# Fitting a nanobody to ribosomal protein bS6

The surface covered by this nanobody was a face of the β-sheet of bacterial small ribosomal subunit protein bS6, together with its adjoining loops. It mixed aliphatic and aromatic side chains with charged ones.

Target sequence: MRPYELMVLIHPDTEEVKAQVDEISEVIKGLGGEFLKADIWGKRRLAYPVNKQIEGYYALLDFNLEPSKVSEIDRLLKLRDRVLRHLIVRLDEE

Starting nanobody: EVQLVESGGGLVQPGGSLRLSCVGSGRILPPLNMGWYRQAPGQEPEFLARILSRRRTEYADSVKGRFTISRDLAKSTVYLQMDYLKPEDTAVYYCNARDKLIGGDAWGQGTQVTVSS

All structures and effects on binding here were model predictions, and experiments might show otherwise. Numbering ran sequentially along each chain, without an antibody scheme. Every swap was in the binder's loops (CDR1 to CDR3), and each mutant was made from and compared with the incumbent, the best design up to that point.

## P31I and K100R

The first mutant changed P31 in CDR1 and K100 in CDR3. Neither had assignable contacts, because the starting design lacked a reliable pose. The mutant ranked higher and became the incumbent. I31 lay against target M7, Y58 and L60, and R100 against M7. Isoleucine plausibly suited this hydrophobic patch, although the credit could not be divided between the swaps.

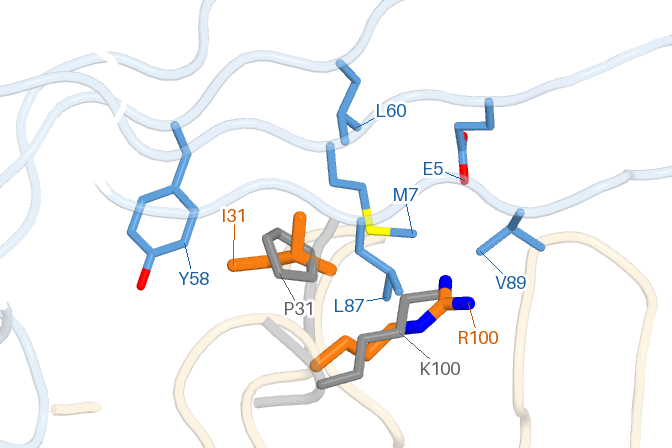
P31I and K100R near target M7, Y58 and L60, with old side chains gray, new ones orange and target residues blue. The close-ups each come from a single predicted structure, whose polar contacts are dashed; the text follows the consensus of the predictions, so the two can differ.

## R27V, I28V and L52I

In CDR1, R27 rested on target W41 near the like charge of target R44. I28, and L52 in CDR2, had no stable contacts. The mutant was superior by the score, and all three swaps were kept.

V28 now met W41 and R44, while V27 and I52 made no lasting contact. Binder R55 gained target L91, but binder L29 left W41, and P30 and I31 left L60. Relief of charge repulsion may have contributed to the gain.

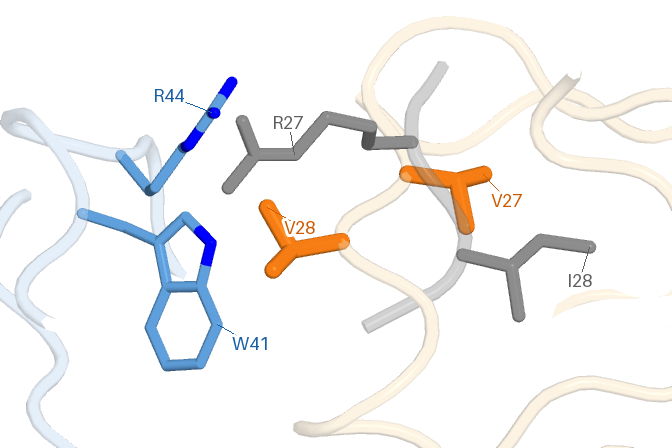
R27V and I28V beside target W41 and R44.

## M34V, E58D and I102T

Binder M34 (CDR1) and E58 (CDR2) had no steady partners. I102 (CDR3) nestled against target L46, Y48 and V50 and made a backbone hydrogen bond to Y48. The mutant ranked far lower and had no reliable pose. Threonine, smaller and more polar, probably suited that nonpolar loop poorly, but the other swaps could also have mattered.

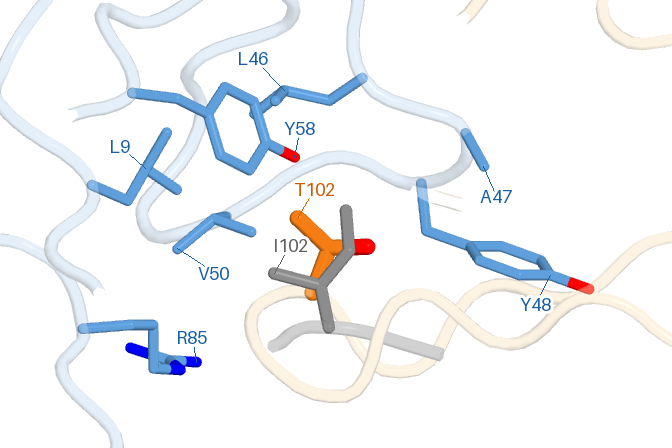
I102T by target L46, Y48 and V50.

## R55M, R56K and D99E

In CDR2, R55 lay on target L91, and R56 lay on target E94 and hydrogen-bonded to its backbone. D99 in CDR3 touched and hydrogen-bonded to target Y58. The mutant was level by the score, so the incumbent stayed. M55 and K56 only grazed their partners, while E99 kept the hydrogen bond. Close CDR2 contacts at this edge therefore seemed dispensable.

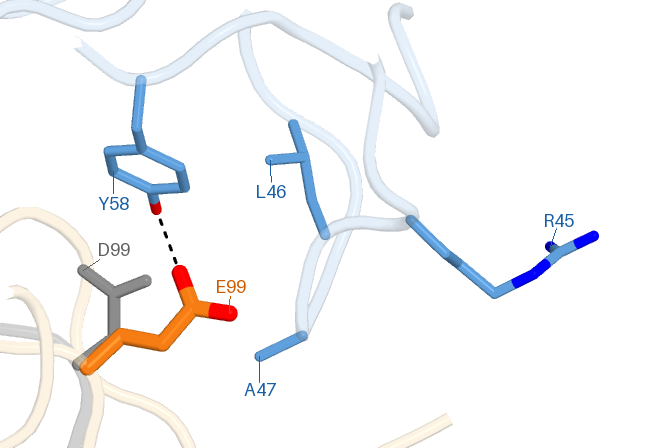
D99E near target Y58.

## L32Q and I102T

L32 in CDR1 had no stable contact, whereas I102 held the target's L46–V50 loop. The pair was computed to be unfavorable.

Q32 brushed target Y58, and T102 retained only V50, without the backbone bond. Binder P30 gained L60 and R100 gained L87, but R55 lost L91, R56 lost its hydrogen bond and R100 lost a salt bridge to target E5. The looser hold on the loop was a likely cause.

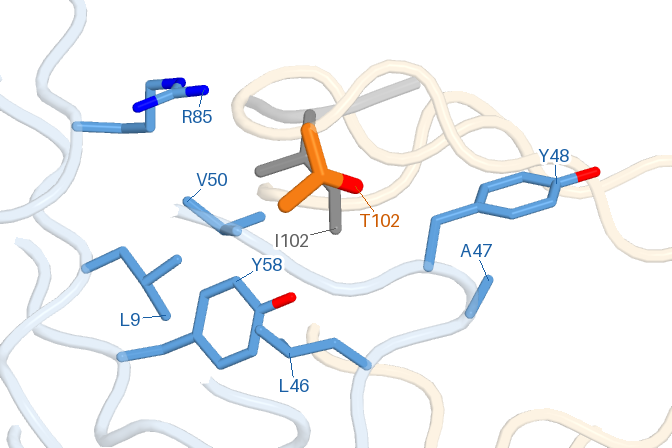
I102T with target L46, Y48 and V50.

## I31P and R56Y

I31, which lay on target M7, W41 and Y58, reverted to proline, and tyrosine replaced the R56 that bonded to target E94. The mutant was far inferior by the score, with no dependable pose. The starting design, also with P31, had lacked one too, which pointed toward the proline without clearing the tyrosine.

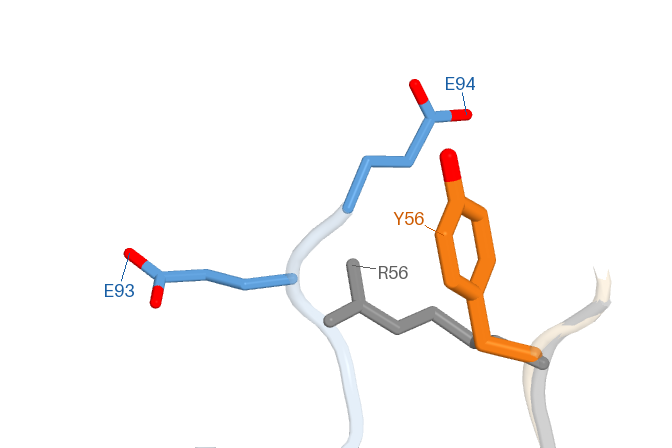
R56Y near target E93 and E94, overlaid on the incumbent's pose.

## M34V and I102T

These swaps again altered the noncontacting M34 and the I102 that sat on target L46, Y48 and V50. The mutant ranked far lower and could not be placed with confidence. E58D was thus unnecessary for such a drop. Besides the change at the interface, V34 may have disturbed the nanobody's core, where this position usually points.

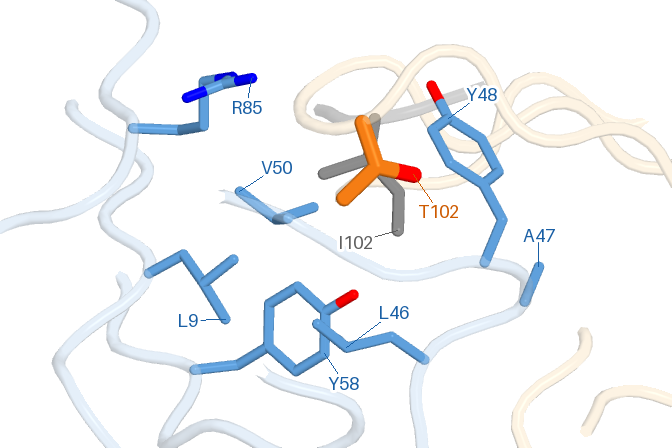
I102T beside the target's L46–V50 loop.

## L29F and I102T

L29 in CDR1, then without a steady contact, was changed along with I102 at the same target loop. The combination was computed to be strongly unfavorable. F29 found no partner, T102 again kept only V50, and binder R100 lost its salt bridge to E5. Suspicion of the threonine grew.

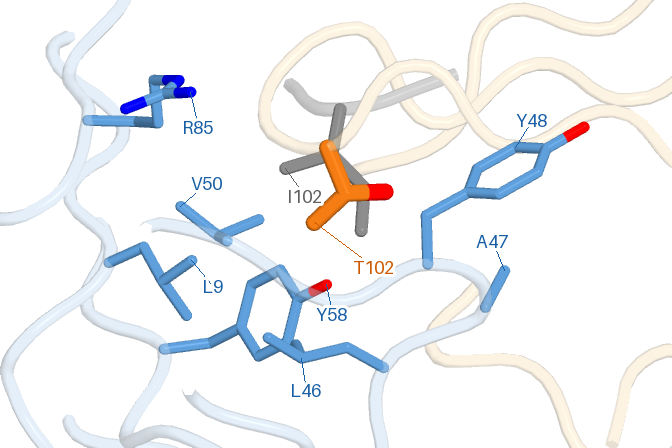
I102T near target Y48 and V50.

## L32Q, M34V and I102T

Two residues without stable contacts, L32 and M34, were swapped together with the loop-binding I102. This mutant was far inferior by the score.

The pose shifted: T102 touched target Y48 and V50 without the backbone bond, Q32 grazed A47, and V34 made no steady contact. Binder V2 and L73 reached A47 and W41 respectively, while V28, R56 and D99 lost interactions. The new contacts apparently could not replace the old.

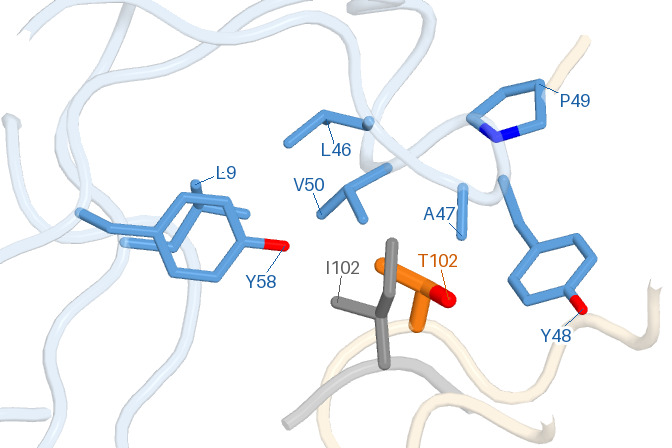
I102T among target A47, Y48 and V50.

## R56K and G103T

R56 bonded to target E94, and G103 in CDR3 lightly touched target A47 and Y48. The mutant ranked far lower and lacked a credible pose. Because R56K had been tolerated in an earlier combination, G103T was the likelier cause. Glycine may have allowed a backbone shape or close approach that threonine could not.

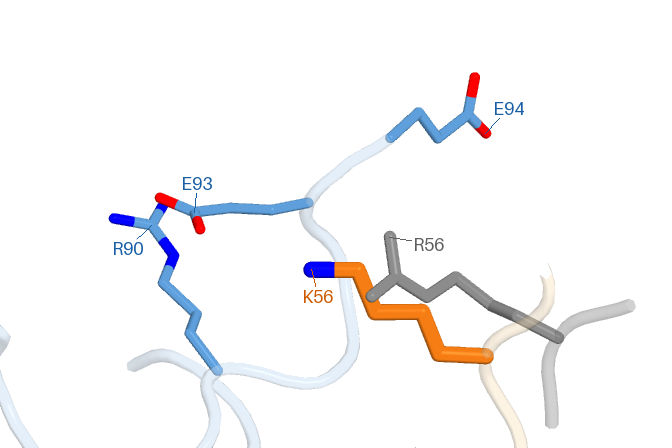
R56K near target R90, E93 and E94.

## L29F and L32Q

Neither of these CDR1 leucines had a stable target contact. Swapping both was computed to be strongly favorable, and the mutant became the incumbent.

F29 only brushed target W41, and Q32 only brushed Y58. Their neighbors changed more: V28 gained Y58, and P30 and I31 regained L60, although R100 lost its salt bridge to E5. The swaps probably helped CDR1 settle onto the sheet. Both had appeared in poorer mutants carrying I102T, which further implicated that threonine.

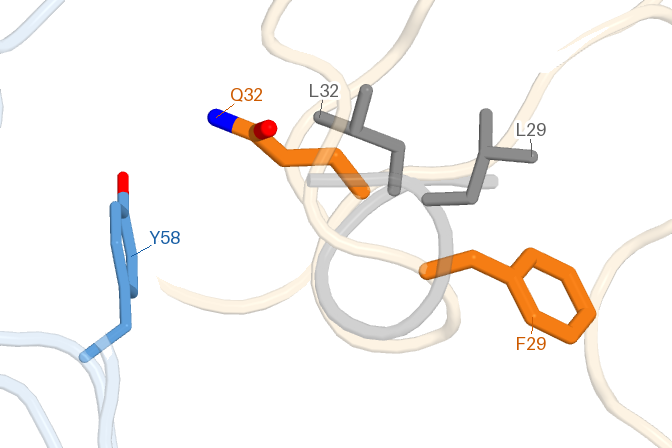
L29F and L32Q with target Y58.

## D99W and G103F

Large aromatic residues replaced D99, which hydrogen-bonded to target Y58, and G103, which grazed target Y48. The mutant was far inferior by the score, and no reliable pose emerged. Crowding of CDR3 and loss of the carboxylate were both plausible causes.

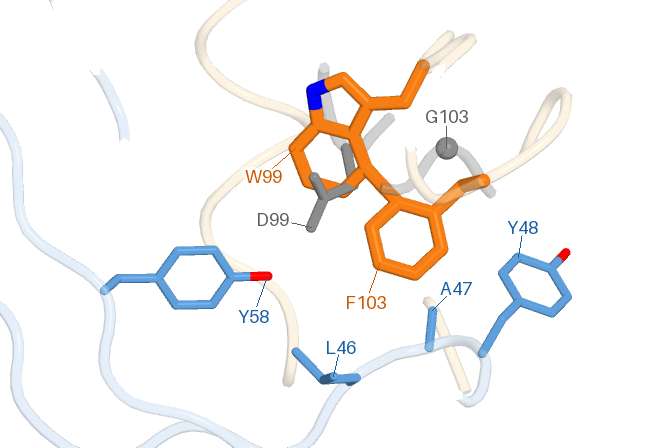
D99W and G103F near target Y48 and Y58.

## P30R and S53T

P30 in CDR1 rested on target L60, and S53 in CDR2 lightly touched target E94. The mutant ranked lower.

R30 kept L60 and formed salt bridges with target E5, D39 and D62, though near the positive K37. T53 had no steady partner. Binder I31 gained W41 and R100 regained E5, but V28 lost R44 and Y58, and I31 lost L60. The added ion pairs apparently did not repay the disturbed CDR1 packing.

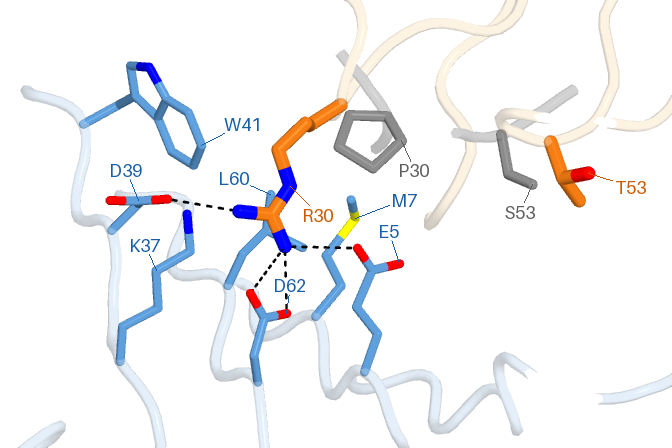
P30R and S53T, with target E5, K37, D39, L60 and D62.

## D99G and L101V

D99 bonded to target Y58, while L101 in CDR3 sat among target M7, V8, L9, Y58, R85, H86 and L87. The pair was computed to be strongly unfavorable and gave no trustworthy pose. Valine may have been too short for this site, and glycine offered no side chain for the hydrogen bond.

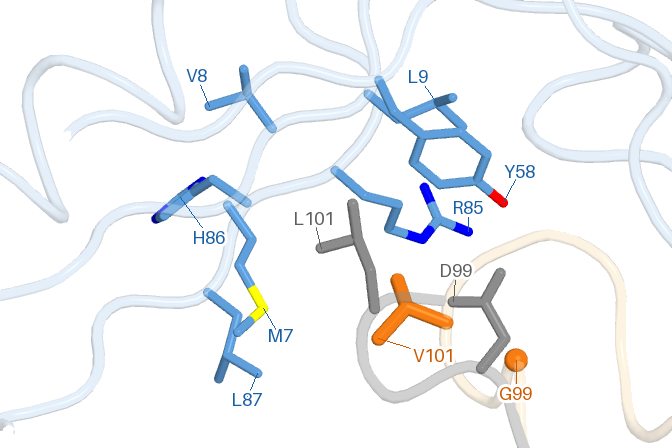
D99G and L101V near target M7, L9, Y58 and L87, overlaid on the incumbent's pose.

## G26N, S53T and G103R

G26 (CDR1), S53 and G103 made only glancing contacts, with target R44, E94 and Y48 respectively. The mutant was inferior by the score. In a different pose, T53 lay on target L91 and hydrogen-bonded to its backbone, N26 grazed A47 and Y48, and R103 had no stable partner. These contacts did not explain the decline.

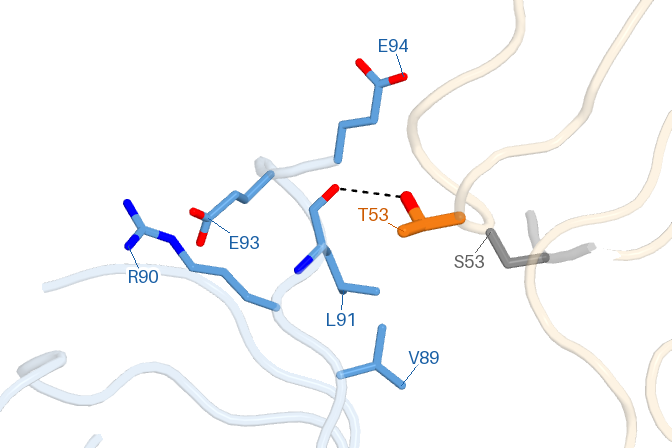
S53T near target L91 and E94.

## R54I and D99W

R54 in CDR2 formed a salt bridge with target E5, and D99 bonded to target Y58. The mutant ranked far lower, without a dependable pose. Two polar interactions had been removed at once, so neither swap could be blamed alone.

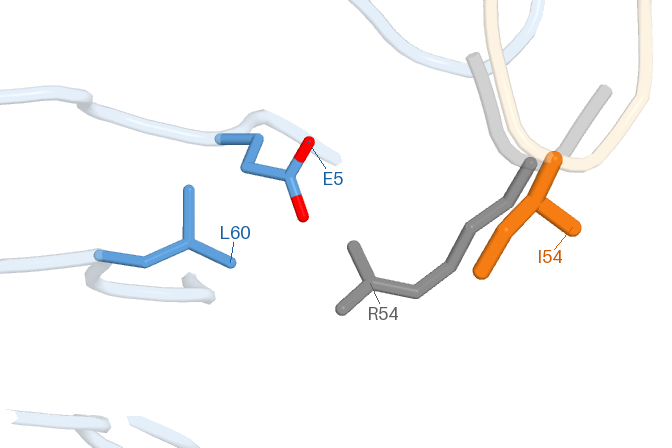
R54I near target E5 and L60, overlaid on the incumbent's pose.

## F29R and L101I

F29 brushed target W41, and L101 occupied the site around target M7, L9 and L87. The swaps were computed to be strongly unfavorable, leaving no reliable pose. Isoleucine, like valine, branches near the backbone and may have fitted the site poorly. R29 could also have unsettled CDR1.

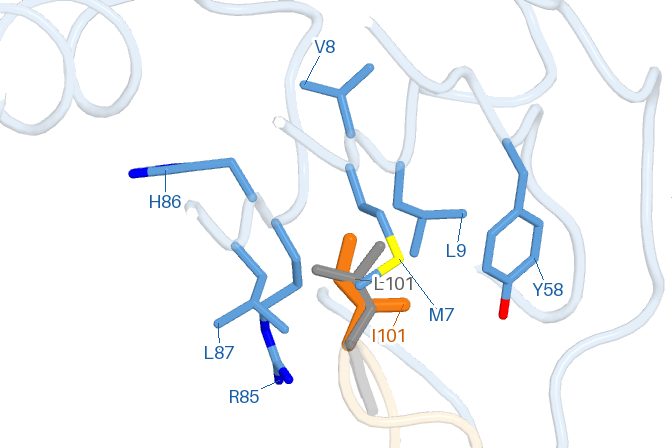
L101I among target M7, L9, Y58 and L87.

## R54E, D99P and I102Q

R54 paired with target E5, D99 bonded to Y58, and I102 held L46 and V50 with its backbone bond to Y48. The mutant was far inferior by the score and had no credible pose. Glutamate could have repelled E5, proline constrained CDR3, and glutamine weakened the nonpolar contact.

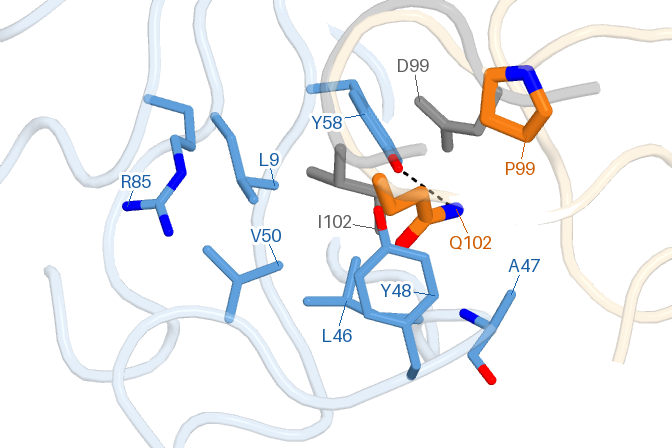
D99P and I102Q near target L46, Y48, V50 and Y58.

## The final design

The best design was the L29F and L32Q mutant, which also carried R27V, I28V, P31I, L52I and K100R. It ranked far higher than the start and had a confidently predicted interface.

Final nanobody: EVQLVESGGGLVQPGGSLRLSCVGSGVVFPIQNMGWYRQAPGQEPEFLARIISRRRTEYADSVKGRFTISRDLAKSTVYLQMDYLKPEDTAVYYCNARDRLIGGDAWGQGTQVTVSS

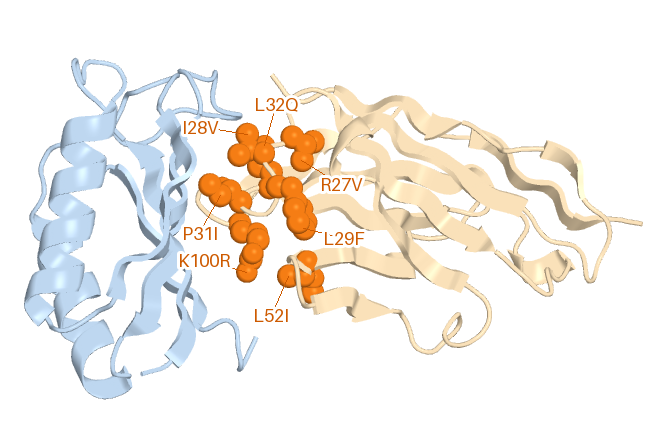
The final complex, with the target pale blue, the binder pale orange and side chains differing from the start as orange spheres.

## What bS6 wanted from a binder

The predictions favored a hydrophobic center, with binder L101 on the sheet around target M7, L9 and L87, and I102 on the L46–V50 loop. In CDR1, they favored compact nonpolar residues at 28, 30 and 31 over target W41, Y58 and L60, supported by F29 and Q32. Around this center, they favored an acidic residue at 99 for target Y58, and arginines at 54 and 100 for target E5 and E94. Binder positions 55 and 56 appeared more tolerant.

Because swaps came in groups, the cautions were inferences. The predictions argued against polar residues at 102, β-branched ones at 101, replacing G103, restoring proline at 31, and trading CDR1 packing for extra salt bridges.